Student: The target is a GAF domain-containing protein from Mikania micrantha: MSIKINNVMRKFNFRGQLGFIQFWEAAPISNDTVHMVVGKQYRLNGDHVGLTNYRTYCLNYDALIVGPDTQVDQMVLAGLAAQTGFAYQGTSNDRDQIMGQLVMPVYTNMRGHQTFLGVIEFVTPSPKATYVDDFEHLKKLLKKENLTTPEDIQE

The starting nanobody, numbered sequentially along its chain, is: QVQLQESGGGLVQAGGSLRLSCAAAGRTISDYLMGWFRQAPGKEREFVGTMFSSSGSTYYADSVKGRFIISRDNAKNTVYLQMNSLKPEDTAVYYCAARDPATFTSGGWDYWGQGTQVTVSS

All structures and effects on binding here are a prediction model's presumably reasonable guesses, not measurements.

What does Y59R, in the binder's CDR2, do?

Tutor: Predicted affinity rises sharply, and the mutation is kept. Tyr59 lay against the target's His35, Ala63 and Ile65. Arginine rests on His35 and Val37 and hydrogen-bonds to the backbone of Tyr61 and Asp62. Its long chain and polar tip probably suit a site offering both packing and backbone oxygens.

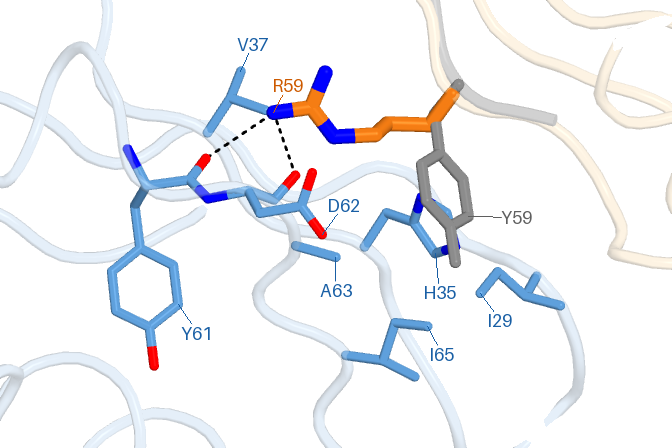
Y59R near target His35, Val37 and Tyr61, with the old side chain gray, the new one orange and target residues blue. Each close-up shows one of several predicted models, with close polar atoms joined by dashes; the description keeps to bonds found in a majority of the models.

Student: What about S54Y+S55N, in the same loop?

Tutor: Predicted affinity falls steeply. Tyr54 reaches the target's Asn6 and Phe23, and Asn55 bonds to the Val38 backbone. But Ser54's side-chain hydrogen bond to target Glu25 and its backbone bond with Lys40 disappear, which may outweigh those gains.

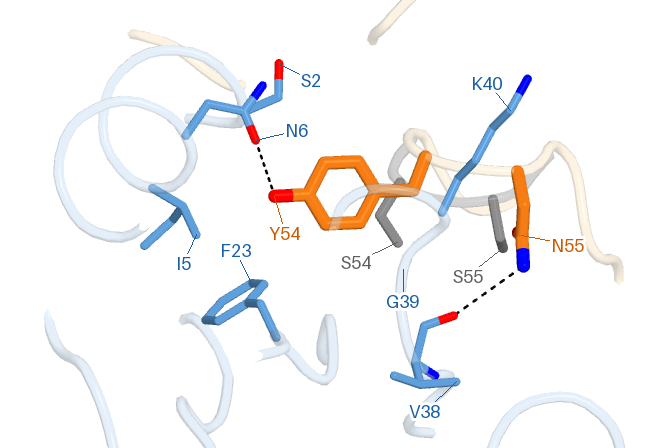
S54Y+S55N with target Asn6, Phe23, Val38 and Lys40.

Student: And A102S+F104P, in CDR3?

Tutor: The pair is predicted to stabilize the complex greatly, and both carry forward. Ala102 had no steady contact, while serine brushes target residues Ser2 to Lys4. Phe104 lay on the target's Thr108 and Met110; proline sits against Thr108, Thr115 and Leu117. It may also stiffen the loop, though neither mutation can be credited alone.

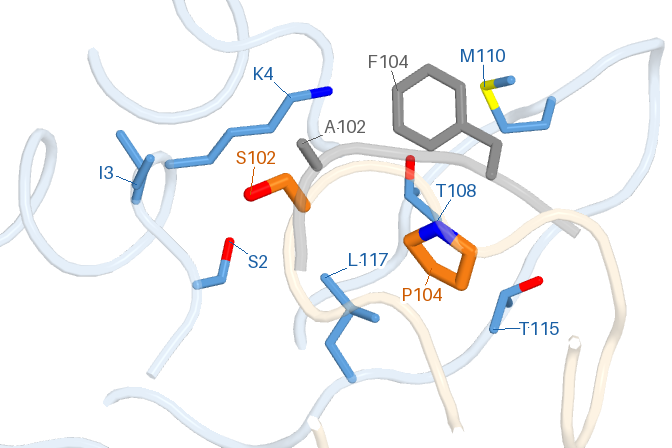
A102S+F104P with target Ser2 to Lys4, Thr108, Thr115 and Leu117.

Student: How does S53T+W109L fare, spanning CDR2 and CDR3?

Tutor: Predicted affinity falls. Thr53 still bonds to target Glu25 but loses serine's bonds to Met1. Leu109 still touches target Pro28, but lacks the ring NH that lets tryptophan bond to its backbone. Either loss could matter.

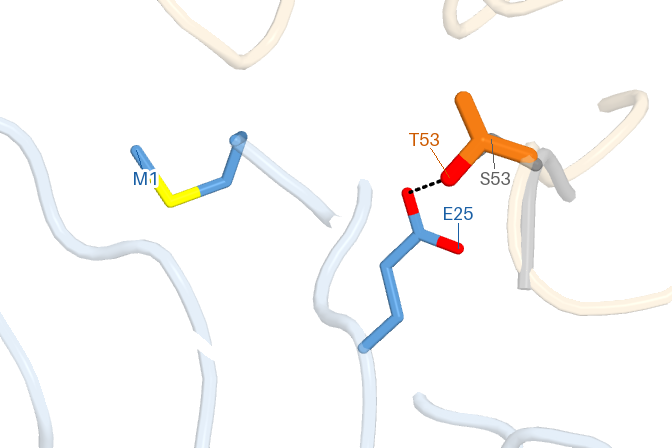
S53T beside target Met1 and Glu25.

Student: What happens with L33A+S57D+S106E+G107E, across all three loops?

Tutor: Predicted affinity rises, making this the best design so far. Shrinking Leu33 removes its contact with target Ala27, which the binder's Arg99 and Trp109 now touch. Glu106 trades serine's backbone bond to target Thr115 for packing against His113. Asp57 and Glu107 have no steady partners, so the source of the gain is unclear.

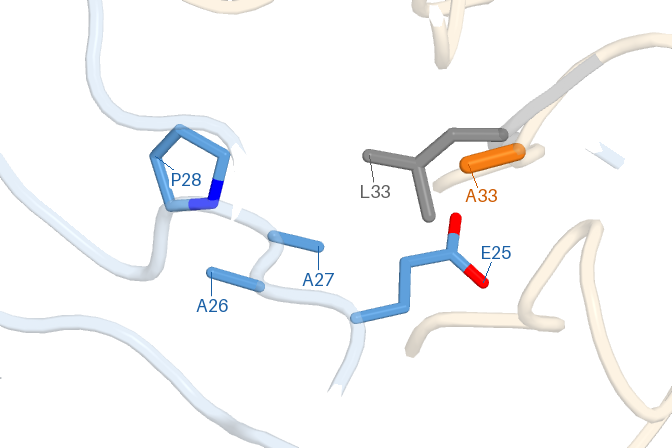
L33A near target residues Glu25 to Pro28.

Student: What about F52Y+T103L+G108V+W109Y?

Tutor: This mutant is predicted to destabilize the complex severely, and it has no reliable placement on the target. Phe52 had covered the target's Glu25, Ala27, His35 and Val37, and Trp109 held Ala27 and Pro28, while Thr103 and Gly108 only grazed the surface. Disturbing the two aromatics is a plausible cause.

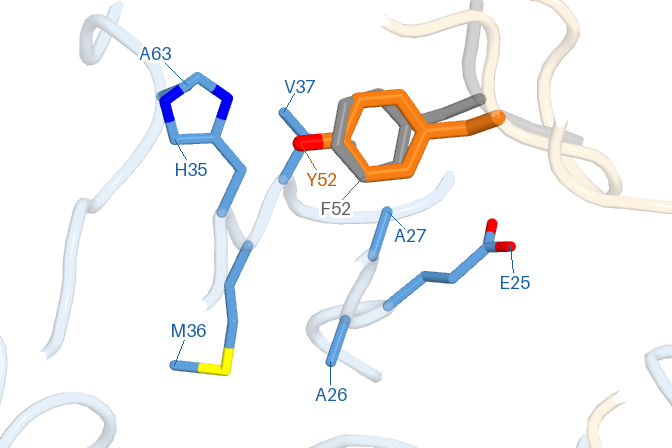
F52Y among target Glu25, Ala27, His35 and Val37.

Student: And S30N+S55T+S102L+P104L?

Tutor: Predicted affinity drops sharply, again with an uncertain pose. The binder's Ser30 and Ser55 made little or no contact. In the best design so far, however, Ser102 hydrogen-bonds to target Ser2 and Ile3, and Pro104 fits against Thr115 and Leu117. Leucine offers neither a hydroxyl nor a rigid ring, which may explain the drop.

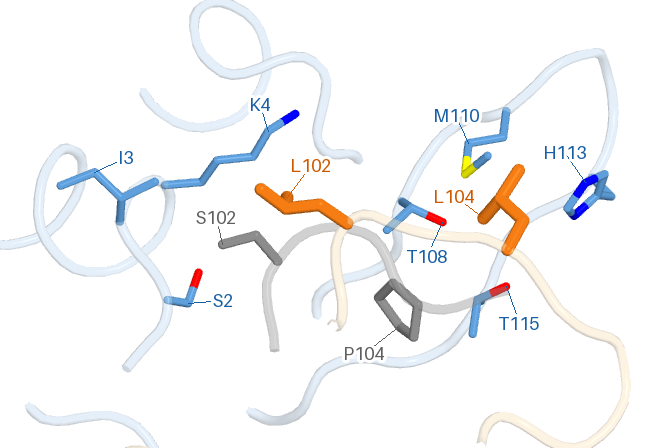
S102L+P104L overlaid on the earlier pose, near target Ser2, Ile3 and Thr115.

Student: What does F52I do alone?

Tutor: It causes a large fall in predicted affinity, leaving no dependable pose. Isoleucine is also hydrophobic, so the target patch around Ala27, His35 and Val37 seems to need more than a greasy side chain, probably phenylalanine's broad, flat ring.

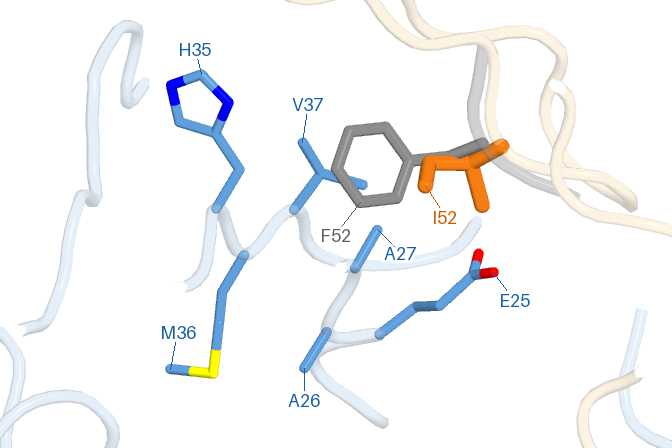
F52I overlaid on the earlier pose, with target Ala27, His35 and Val37.

Student: How about S54R+R59Y+R99H+P104F?

Tutor: Strong destabilization is predicted, and the new contacts cannot be trusted. Four interface residues change together, including CDR3's Arg99, which bonded to the backbone of target Ala26 and Phe116. Histidine may be too short for that, and arginine too bulky for Ser54's place by target Glu25.

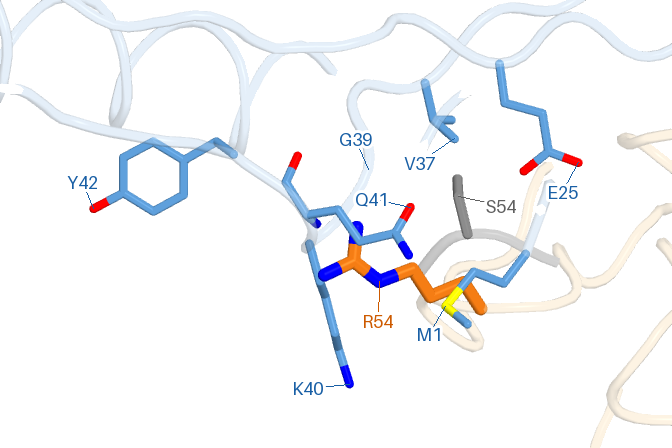
S54R overlaid on the earlier pose, near target Glu25 and Lys40.

Student: What comes of S53D+P101F+S102L+G108F?

Tutor: Predicted affinity falls a long way. Asp53 puts a negative charge beside target Glu25, where serine donated a hydrogen bond, and Leu102 loses the bonds to target Ser2 and Ile3. Phe101 finds the target's Glu25 and Leu117, and Phe108 its Pro28 and Asn31, but this packing apparently cannot compensate.

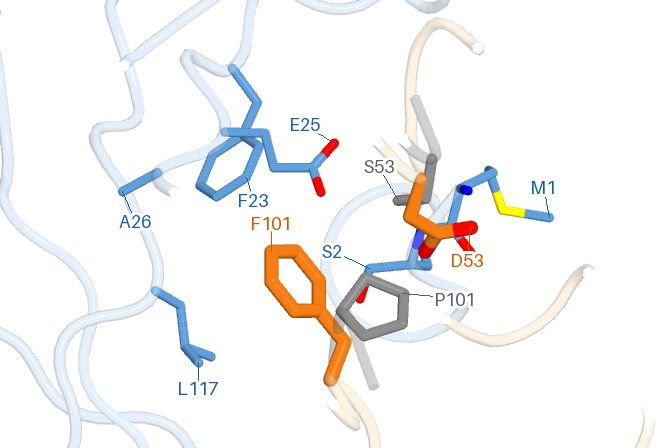
S53D+P101F with target Met1, Ser2, Glu25 and Leu117.

Student: And R59Y+P104F+E106S+E107G, which restores four starting residues?

Tutor: It is predicted to destabilize the complex greatly. Tyr59 gives up the bond to the target's Tyr61 backbone, and Phe104 lies on target Met110 and Asn146 instead of Thr115 and Leu117. Ser106 and Gly107 gain backbone bonds to target Thr115, seemingly too little in return.

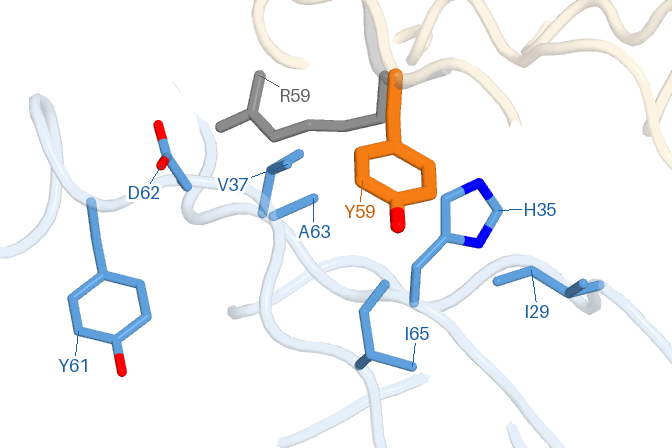
R59Y with target His35, Tyr61, Ala63 and Ile65.

Student: What about R99V by itself?

Tutor: Predicted affinity plunges, and no clear binding position emerges. Arg99 lay across the target's Ala27 and Pro28 while bridging the backbones of Ala26 and Phe116. Valine's short side chain cannot hydrogen-bond, suggesting that this bridge anchors CDR3.

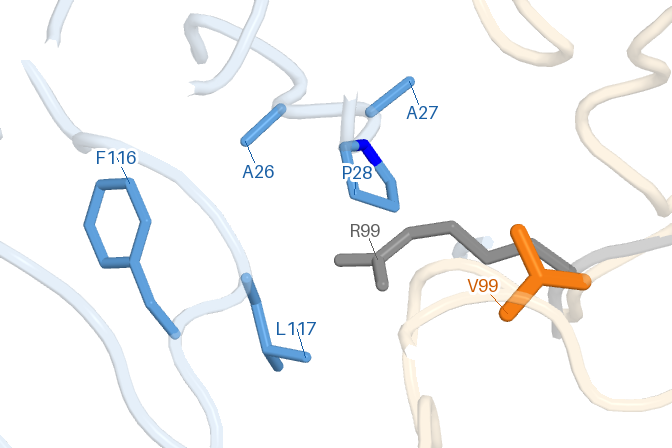
R99V near target Ala26, Pro28 and Phe116.

Student: How does S55K+R59K do?

Tutor: Predicted affinity falls. Lys59 retains arginine's contacts with target His35, Val37 and Tyr61. Lys55 presses against target Lys40, which serine only skimmed, and the binder's Ser54 loses its backbone bond there. The cost could come from pairing like charges or from replacing arginine's flat tip.

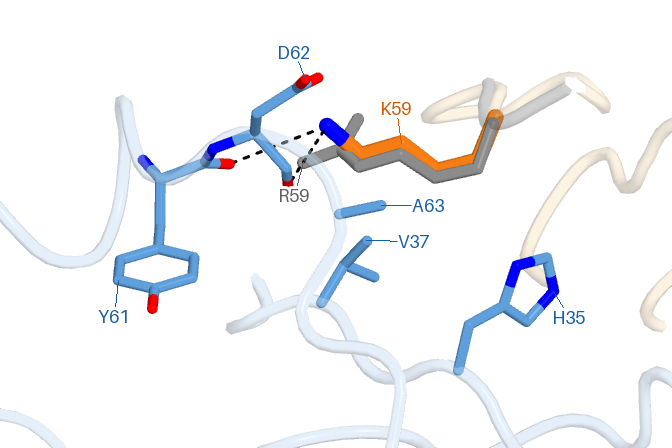
R59K with target His35, Val37, Tyr61 and Ala63.

Student: And F52L+R59Y+R99Y+G108N?

Tutor: The complex is predicted to be much less stable, with the binder's position unresolved. This mutant removes Phe52's ring and both arginines that bond to the target backbone. Earlier single mutations make all three suspects, while Asn108's part is unknown.

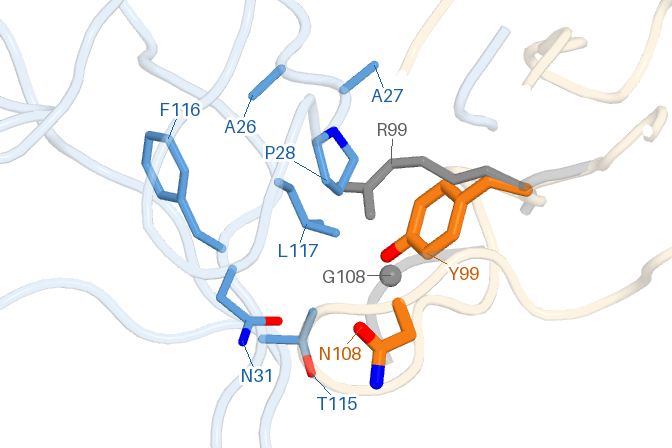
R99Y+G108N overlaid on the earlier pose, near target Ala26, Pro28 and Phe116.

Student: What does F52H+S53Q give?

Tutor: A steep fall in predicted affinity, without a trustworthy pose. Histidine offers target Ala27 and Val37 a smaller, more polar ring, and glutamine may be too long to copy Ser53's bonds to target Met1 and Glu25.

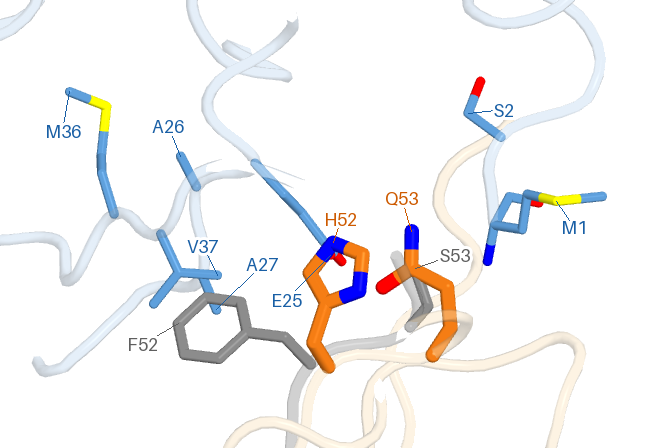
F52H+S53Q overlaid on the earlier pose, with target Met1, Glu25, Ala27 and Val37.

Student: What about G108Y, in CDR3?

Tutor: It is predicted to destabilize the complex strongly. Glycine hardly met target Pro28, whereas tyrosine lies on Ala27 and Pro28 and bonds to the Ala26 backbone. Yet the binder's Arg99 loses its own bond to Ala26, and Ser53 and Ser54 lose backbone bonds with target Met1 and Lys40. The ring probably competes with Arg99 and shifts the binder.

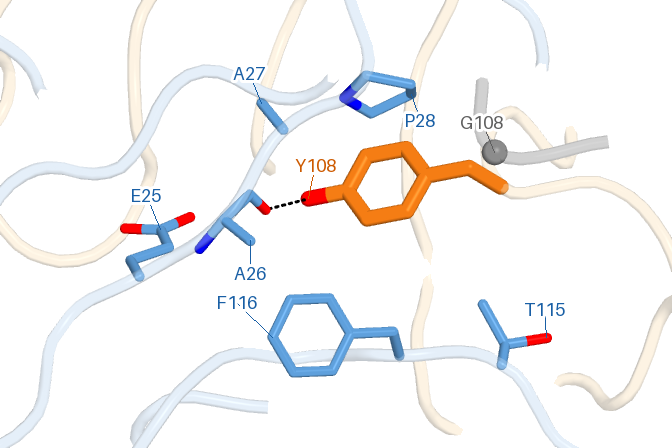
G108Y beside target Ala26, Ala27 and Pro28.

Student: And R59G+T103G?

Tutor: Predicted affinity falls heavily. Gly59 has no side chain to cover target His35 and Val37 or reach Tyr61, and the same three neighboring bonds vanish as with G108Y. Binder position 103 makes only glancing contact either way, so losing arginine is the likelier cause, though glycines may also loosen the loops.

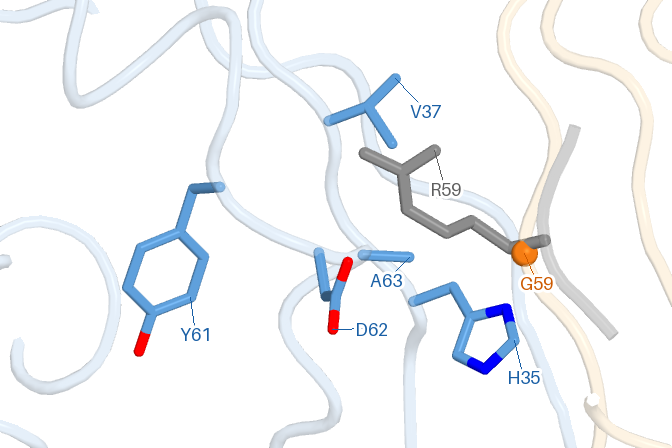
R59G near target His35, Val37 and Tyr61.

Student: Which design is best overall?

Tutor: The one carrying L33A+S57D+Y59R+A102S+F104P+S106E+G107E, with a confidently modelled interface and predicted affinity far above the start: QVQLQESGGGLVQAGGSLRLSCAAAGRTISDYAMGWFRQAPGKEREFVGTMFSSSGDTRYADSVKGRFIISRDNAKNTVYLQMNSLKPEDTAVYYCAARDPSTPTEEGWDYWGQGTQVTVSS

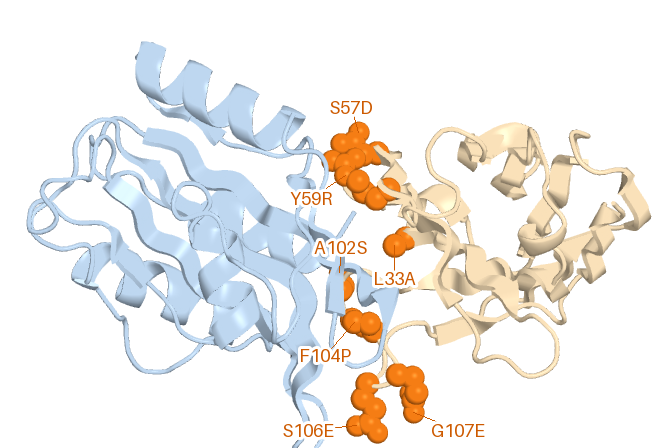
The final complex, with the target pale blue, the binder pale orange and side chains differing from the start as orange spheres.

Student: So what does this target want from a binder?

Tutor: The predictions favor hydrogen bonds to the target's backbone, arranged around a compact packing patch. In CDR2, that means phenylalanine at 52 over target Ala27, His35 and Val37, small hydroxyl side chains at 53 and 54 for target Glu25, and arginine at 59 reaching target Tyr61.

In CDR3, they favor arginine at 99 bridging target Ala26 and Phe116, with glycine at 108 apparently leaving it room. Serine at 102, proline at 104 and tryptophan at 109 are favored too, though that evidence comes only from combined mutations.

They argue against replacing the binder's Phe52, Arg59 or Arg99, against bulk at 108, and more tentatively against bulk at 54 or negative charge at 53. Extra packing seems a poor trade when it displaces existing hydrogen bonds.